User: What is the target, and where is its binding site? Here are the sequences.

Target: MSTTKLWVLRHGDAEEPGTKPDAERELTETGLDEARAAGAALKALGAVPDLILASPRVRAQQTATAAAGELGLEFETHQPLSGGFTATDALAVLAGRAGQTVVLIGHMPDLAIVVRDLSGAAVALRTGGLALLRGEGAAFELAVLLRPRETGAIATF

Starting binder: MFGETVDPKTGKILLIAVALEPGKYKLVIRKSPDSEVVVPFGISPKEEAKLEKLAKKAIAEYRELVKKDPKIKEALFEVDLKTGKVELLRVKK

The two are predicted to dock like this:
Amino acid sequence: MSTTKLWVLRHGDAEEPGTKPDAERELTETGLDEARAAGAALKALGAVPDLILASPRVRAQQTATAAAGELGLEFETHQPLSGGFTATDALAVLAGRAGQTVVLIGHMPDLAIVVRDLSGAAVALRTGGLALLRGEGAAFELAVLLRPRETGAIATF
Amino acid sequence: MFGETVDPKTGKILLIAVALEPGKYKLVIRKSPDSEVVVPFGISPKEEAKLEKLAKKAIAEYRELVKKDPKIKEALFEVDLKTGKVELLRVKK
Repeated sequence: MSTTKLWVLRHGDAEEPGTKPDAERELTETGLDEARAAGAALKALGAVPDLILASPRVRAQQTATAAAGELGLEFETHQPLSGGFTATDALAVLAGRAGQTVVLIGHMPDLAIVVRDLSGAAVALRTGGLALLRGEGAAFELAVLLRPRETGAIATF
Repeated sequence: MFGETVDPKTGKILLIAVALEPGKYKLVIRKSPDSEVVVPFGISPKEEAKLEKLAKKAIAEYRELVKKDPKIKEALFEVDLKTGKVELLRVKK
């Protein structure tokens, strides 16, 4: 039986707030490395996404570009990820995608709330960090939580 | 538990266990300055015991690989808890 796999990826490390409009803050050099490592880690694990969705904010777009680039895939911009993204929104994305793998690239605290509301698990997601929810229908479990240290190690393959 | 082996003779390792499918784990094993095992969230005691048994086999295989070729730094295994299979997928020097 194929389970549905929902990865959430928090954008990489980004410029400090206060120097430009928040939506325009870019990834740091470290953040770009984190984004590449996240994509390379997914590739090394054999976690090939059927769909990659990213928040319209620049730092999430840059994360998606780097991560999807490592996977040899493209991504789509998904406006609801920009803020206020909920577990209901995540389930709407997954509708009709039973057994598929979907990656959502977005922001804290929204992504941690999605993880909590779908799985019951309370997590702190680092910039460039990944979490995997596995499930069927609306019932999910948190299966994987990776920090940049783990994605970096996995990415070397 | 998984981290029982910090063996100075064979070096310290980092082991990361990731399950994309229930009962099937990718194990990343690499040389590391500190021995550490990163385990899945929410794993049941029964599943953890099965995983630990197979992970010990993978670690032993990794150590033999490194003994034969010290340039090997990292290895990727897949272990299947249902069948008991331990399969080397990739090495990196």

Model: The target is the phosphohistidine phosphatase SixA from an Actinomycetes bacterium. The site spans several strands, neighbouring helices and the C-terminal tail, mixing hydrophobic and charged side chains. All structures and binding effects here are predicted, not measured. The starting design, a 93-residue minibinder, has no reliable docked position and serves as the initial parent sequence.

User: What does Leu76→Gln do in the binder's fourth strand?

Model: Predicted binding is weaker. The replacement makes a hydrophobic position polar, but neither version docks reliably, so contacts cannot explain the difference.

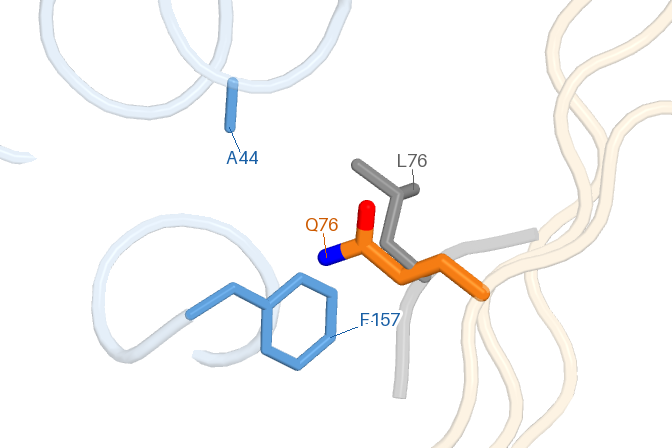
Leu76→Gln near target Ala44 and Phe157, with the old side chain gray, the new one orange and target residues blue. Throughout, dashed lines are the polar contacts of just the one model drawn; the text goes by what most predictions agree on, which may be fewer bonds.

User: What about Phe41→Glu in a loop, with Glu74→Phe in the fourth strand?

Model: This variant comes out ahead in the prediction and becomes the parent sequence. The binder now has a defined position, with Phe74 against target Thr156 and Glu41 making no lasting contact. Neither replacement can be credited alone.

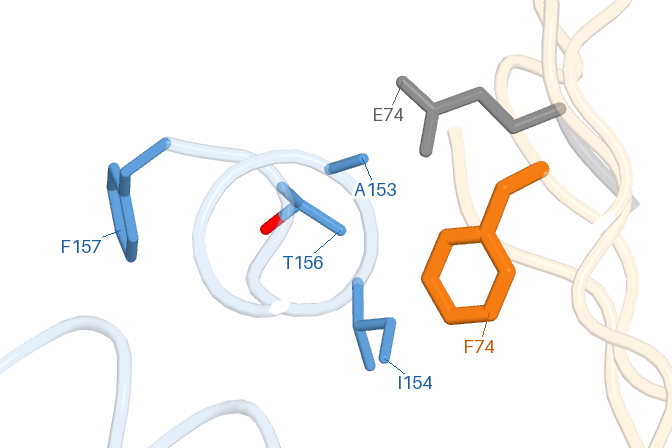
Glu74→Phe beside target Ile154, Thr156 and Phe157.

User: And Val28→Ala in the second strand?

Model: It is predicted to destabilize the complex. Val28 rests against target Ile154, whereas the variant has no dependable placement. Alanine is probably too small to fill that hydrophobic space.

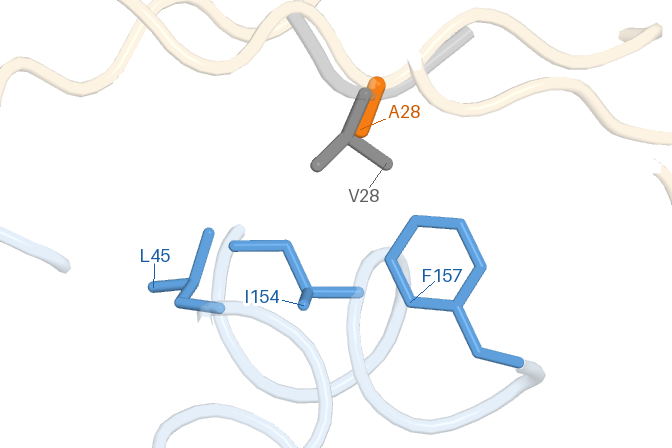
Val28→Ala with target Leu45, Ile154 and Phe157.

User: How does Leu20→Asp fare, in the loop after the first strand?

Model: Predicted binding is much weaker. Leu20 nestles among target Trp7, Leu45 and Ala47, and its backbone hydrogen-bonds to Arg134. With aspartate, docking becomes uncertain, plausibly because a short, polar side chain suits this greasy patch poorly.

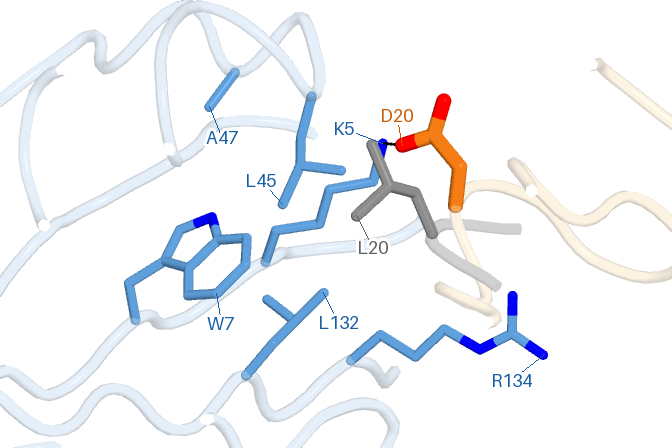
Leu20→Asp among target Trp7, Leu45, Ala47 and Arg134.

User: What about Glu21→Ser next door?

Model: It comes out behind in the prediction. Glu21 forms a salt bridge with target Lys5. Serine lacks the charge and reach for that, which may be why no clear binding mode remains.

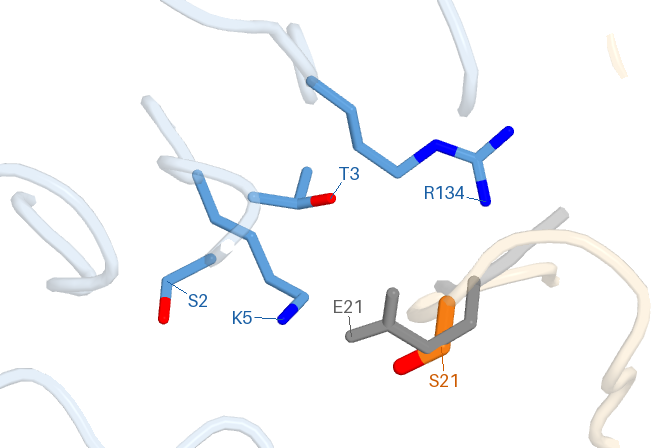
Glu21→Ser near target Lys5 and Arg134.

User: What happens with Lys92→Pro in the fifth strand?

Model: Predicted binding weakens. Lys92 lies against target Thr156, while the variant's placement is unresolved. Proline may lack the reach for that contact or distort the strand's end.

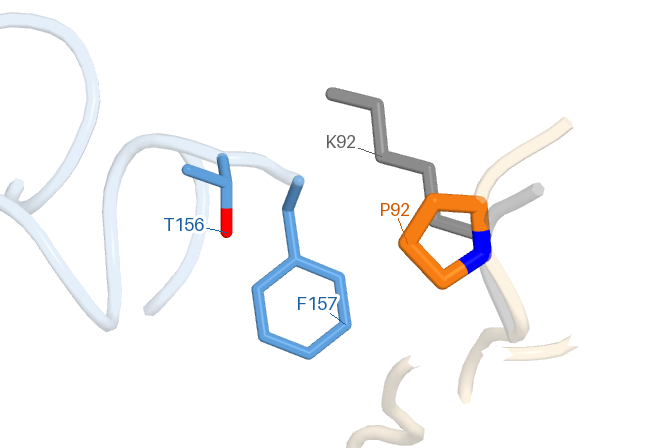
Lys92→Pro beside target Thr156 and Phe157.

User: And Val18→Ile in the first strand?

Model: The replacement is predicted to destabilize the complex. Val18 fits against target Leu45 and Val144, but the isoleucine variant does not dock convincingly. Even one extra carbon may crowd this spot.

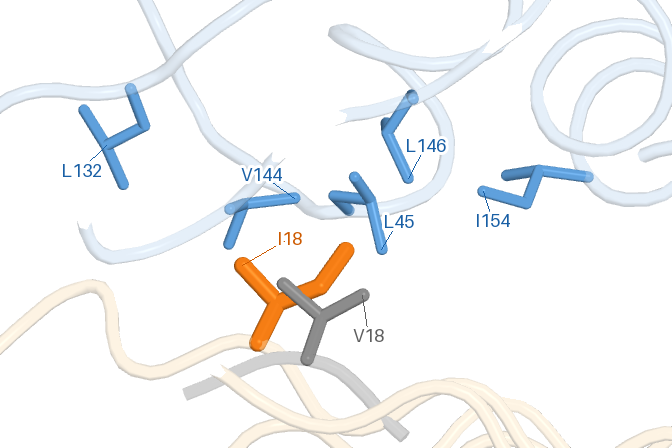
Val18→Ile with target Leu45 and Val144.

User: What about Ala19→Leu in the loop, together with Arg30→Lys in the second strand?

Model: The pair comes out behind in the prediction. In the parent sequence, Ala19's backbone hydrogen-bonds to target Arg134, and Arg30 touches target Ala153. The variant has no settled position, and either replacement could be responsible.

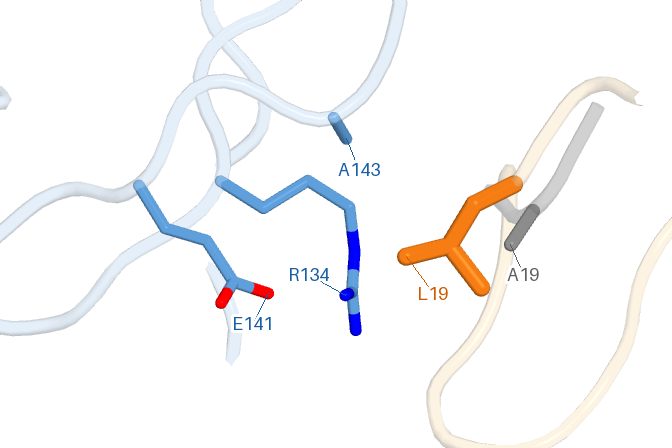
Ala19→Leu near target Arg134 and Ala143.

User: How does Ile16→Leu do in the first strand?

Model: Predicted binding is weaker. Ile16 contacts target Glu150 and Ile154, and with leucine the docking is unclear. The two are the same size, so shape probably matters: isoleucine branches nearer the backbone, which also suits strands.

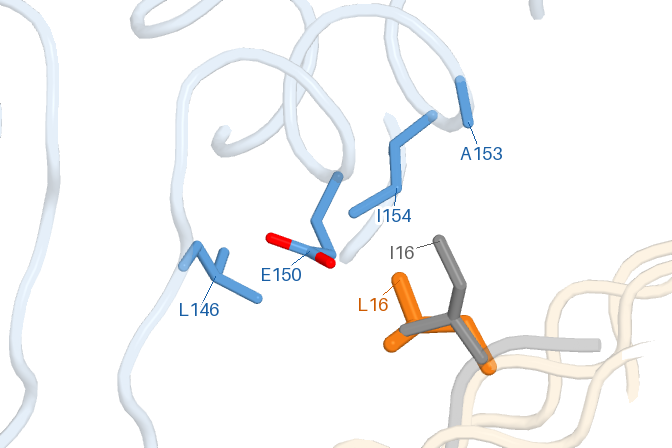
Ile16→Leu beside target Glu150 and Ile154.

User: And Lys26→Leu in the second strand?

Model: It is predicted to destabilize the complex substantially. Lys26 lies along target Leu45 and hydrogen-bonds to its backbone. Leucine's side chain cannot donate that bond, a likely reason the variant finds no reliable position.

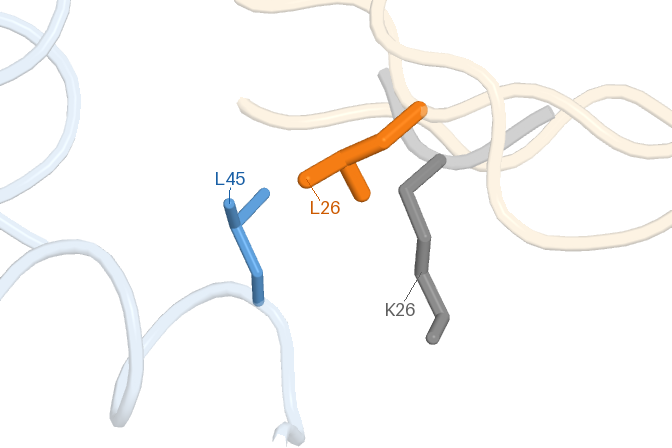
Lys26→Leu next to target Leu45.

User: What if Ala19→Leu is combined with Leu20→Thr?

Model: This variant falls far behind in the prediction. The parent's backbone bonds to target Arg134 and Leu20's hydrophobic contacts give way to uncertain docking. Threonine may underfill the patch around target Trp7, though the two effects cannot be separated.

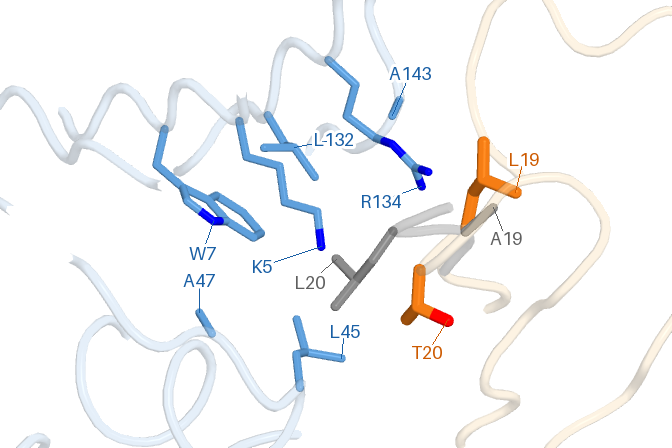
Ala19→Leu and Leu20→Thr with target Trp7, Leu45, Arg134 and Ala143.

User: What does Ala19→Pro do?

Model: Predicted binding is much stronger, and this becomes the parent sequence. Pro19 keeps the backbone bond to target Arg134 and adds contact with Ala143. Binder Pro22 now reaches target Thr3 and binder Phe74 meets Ile154, while binder Val18 and Lys92 leave Val144 and Thr156, respectively. The proline ring may hold the loop in a shape that fits.

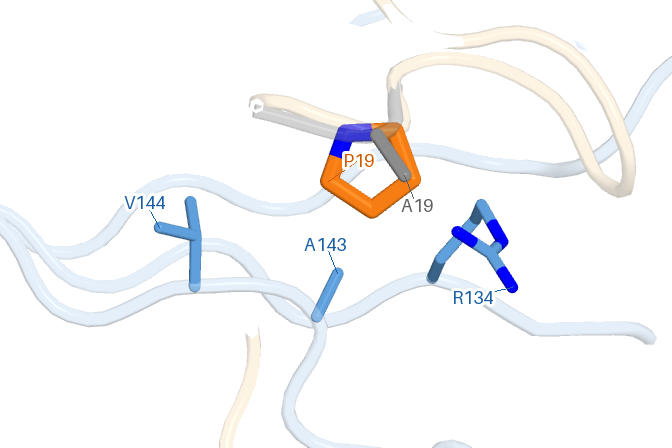
Ala19→Pro beside target Arg134, Ala143 and Val144.

User: And Leu20→Ser?

Model: Predicted binding is far weaker. Leu20 here sits against target Trp7 and Ala47, and serine leaves the binder without a convincing placement. As with aspartate, a small polar group seems a poor substitute for hydrophobic bulk.

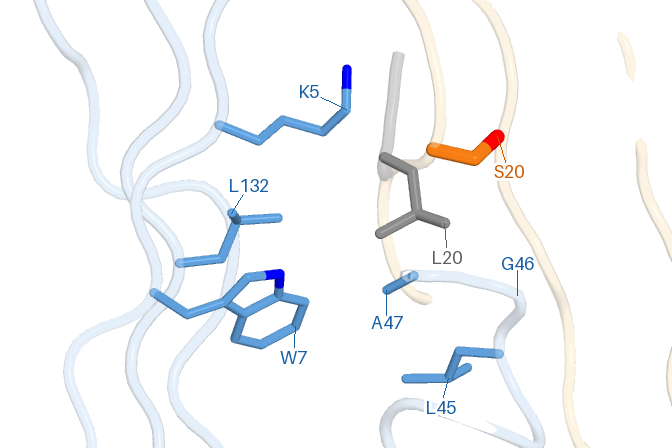
Leu20→Ser, laid onto the earlier design's pose, near target Trp7, Leu45 and Ala47.

User: What about reverting with Glu41→Phe?

Model: It comes out behind in the prediction. Glu41 only grazes target Leu142, whereas Phe41 contacts Ala121 and Leu142 and forms a backbone-to-backbone hydrogen bond with Ala143. These added contacts do not explain the result.

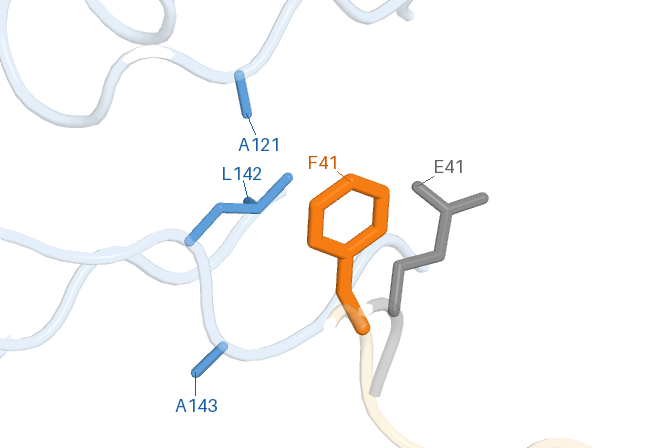
Glu41→Phe with target Ala121, Leu142 and Ala143.

User: How does Glu48→Ala fare in the binder's first helix?

Model: It is predicted to destabilize the complex. Neither residue keeps contact with the target, so any effect is presumably indirect, perhaps through the binder's fold or charge.

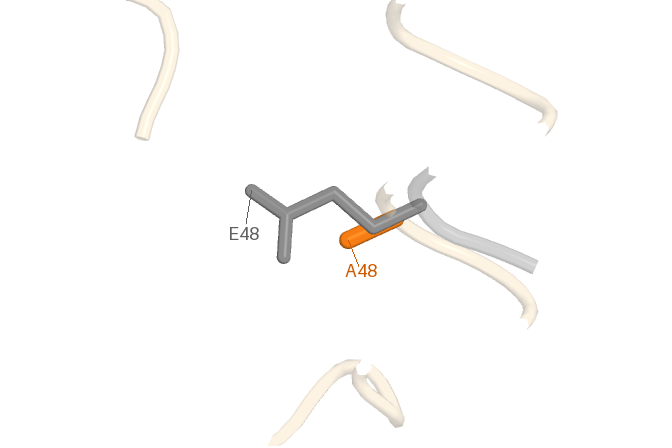
Glu48→Ala, with no target residue close enough to draw.

User: And Val28→Leu with Glu36→Asp, in the second and third strands?

Model: Predicted binding is much weaker. Leu28 keeps target Ile154 and adds Ala44 and Leu45, while Asp36 retains the salt bridge to target Arg149. Binder Pro19 gains packing against target Arg134, but Pro22 loses it. Binder Leu20 also leaves target Ala47, and Lys26 loses its bond to the Leu45 backbone. The larger leucine may displace its neighbours, though the shorter aspartate could contribute.

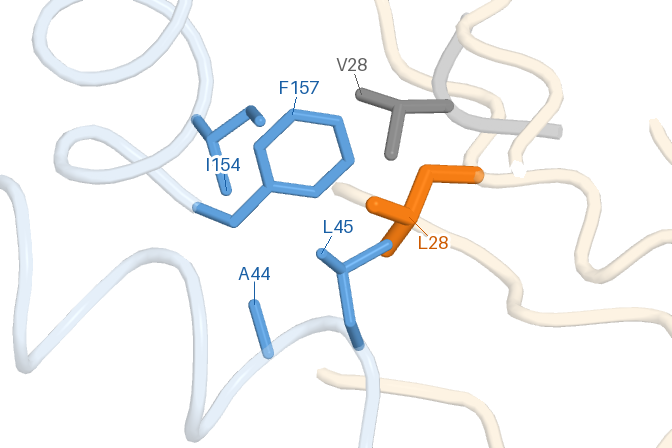
Val28→Leu among target Ala44, Leu45 and Ile154.

User: What happens with Pro19→Leu?

Model: The variant lands far behind in the prediction. Pro19 bonds to target Arg134 through its backbone and touches Ala143, while leucine gives no clear docking. Since proline also beats alanine, a compact, rigid ring seems to matter more than hydrophobic size.

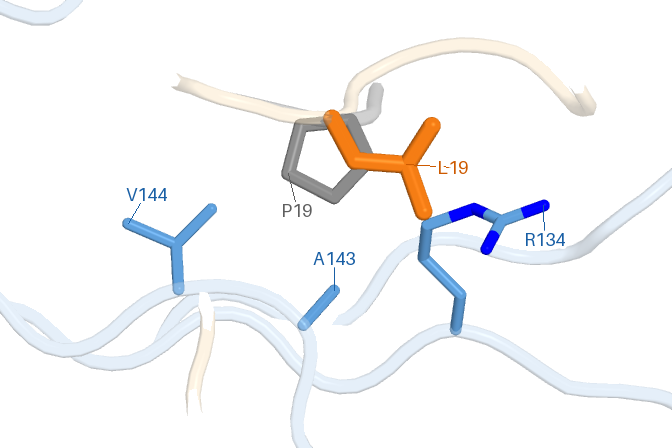
Pro19→Leu near target Arg134, Ala143 and Val144.

User: And Phe74→Ala?

Model: It is predicted to stabilize the complex and is carried forward. Phe74 leans on target Ile154, whereas Ala74 meets Phe157. Binder Val18 and Pro19 gain contact with target Val144, and binder Lys26 with Leu45. Removing the ring may let the surfaces settle closer.

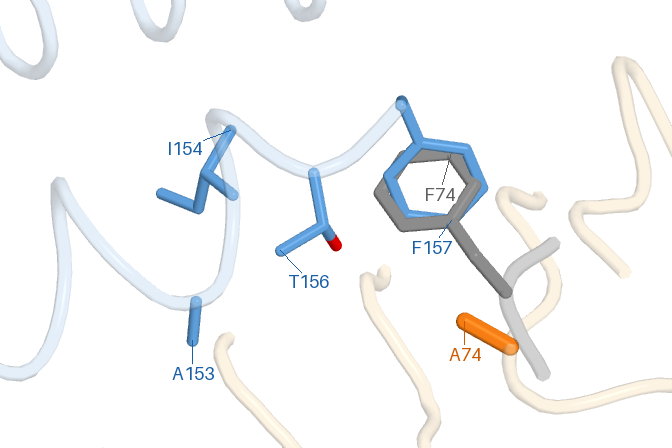
Phe74→Ala beside target Ile154 and Phe157.

User: Which design is best overall?

Model: That Ala74 variant, which carries Ala19→Pro, Phe41→Glu and Glu74→Ala relative to the start. Its predicted binding is much stronger than the starting design's, and its interface is modelled with confidence.

Best sequence: MFGETVDPKTGKILLIAVPLEPGKYKLVIRKSPDSEVVVPEGISPKEEAKLEKLAKKAIAEYRELVKKDPKIKAALFEVDLKTGKVELLRVKK

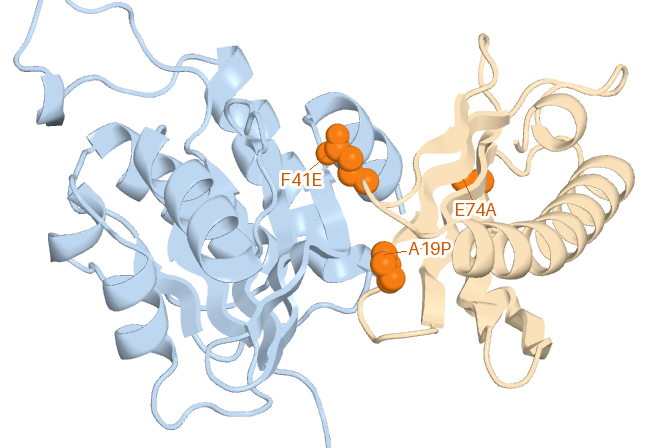
The whole final complex, with the target pale blue, the binder pale orange and side chains that differ from the start as orange spheres.

User: What does this target want from a binder?

Model: The predictions favor a closely fitted hydrophobic centre: binder Ile16 and Val28 against target Ile154, Val18 against Leu45 and Val144, and Leu20 against Trp7, Leu45 and Ala47. They also favor a rigid proline at binder position 19, with its backbone bonded to target Arg134.

Around that centre, long charged side chains suit the model. Binder Glu21 pairs with target Lys5, and binder Lys26 bonds to the Leu45 backbone. Binder Glu36 pairs with target Arg147 and Arg149, despite the like charge of Glu150 nearby, and binder Arg30 bonds to Ala153 and Thr156, though neither position is varied alone. Target Phe157 is met by binder Val28, Leu76, Arg90, Lys92 and a small alanine at 74.

On the binder, the predictions argue against small polar residues at 20 or 21, leucine at 16, 19 or 26, resizing Val18 or Val28, proline at 92 and aromatic bulk at 41 or 74. They also favor keeping Leu76 and Glu48. Extra contacts do not guarantee stronger predicted binding, so the side chain to choose is one that fits without displacing its neighbours.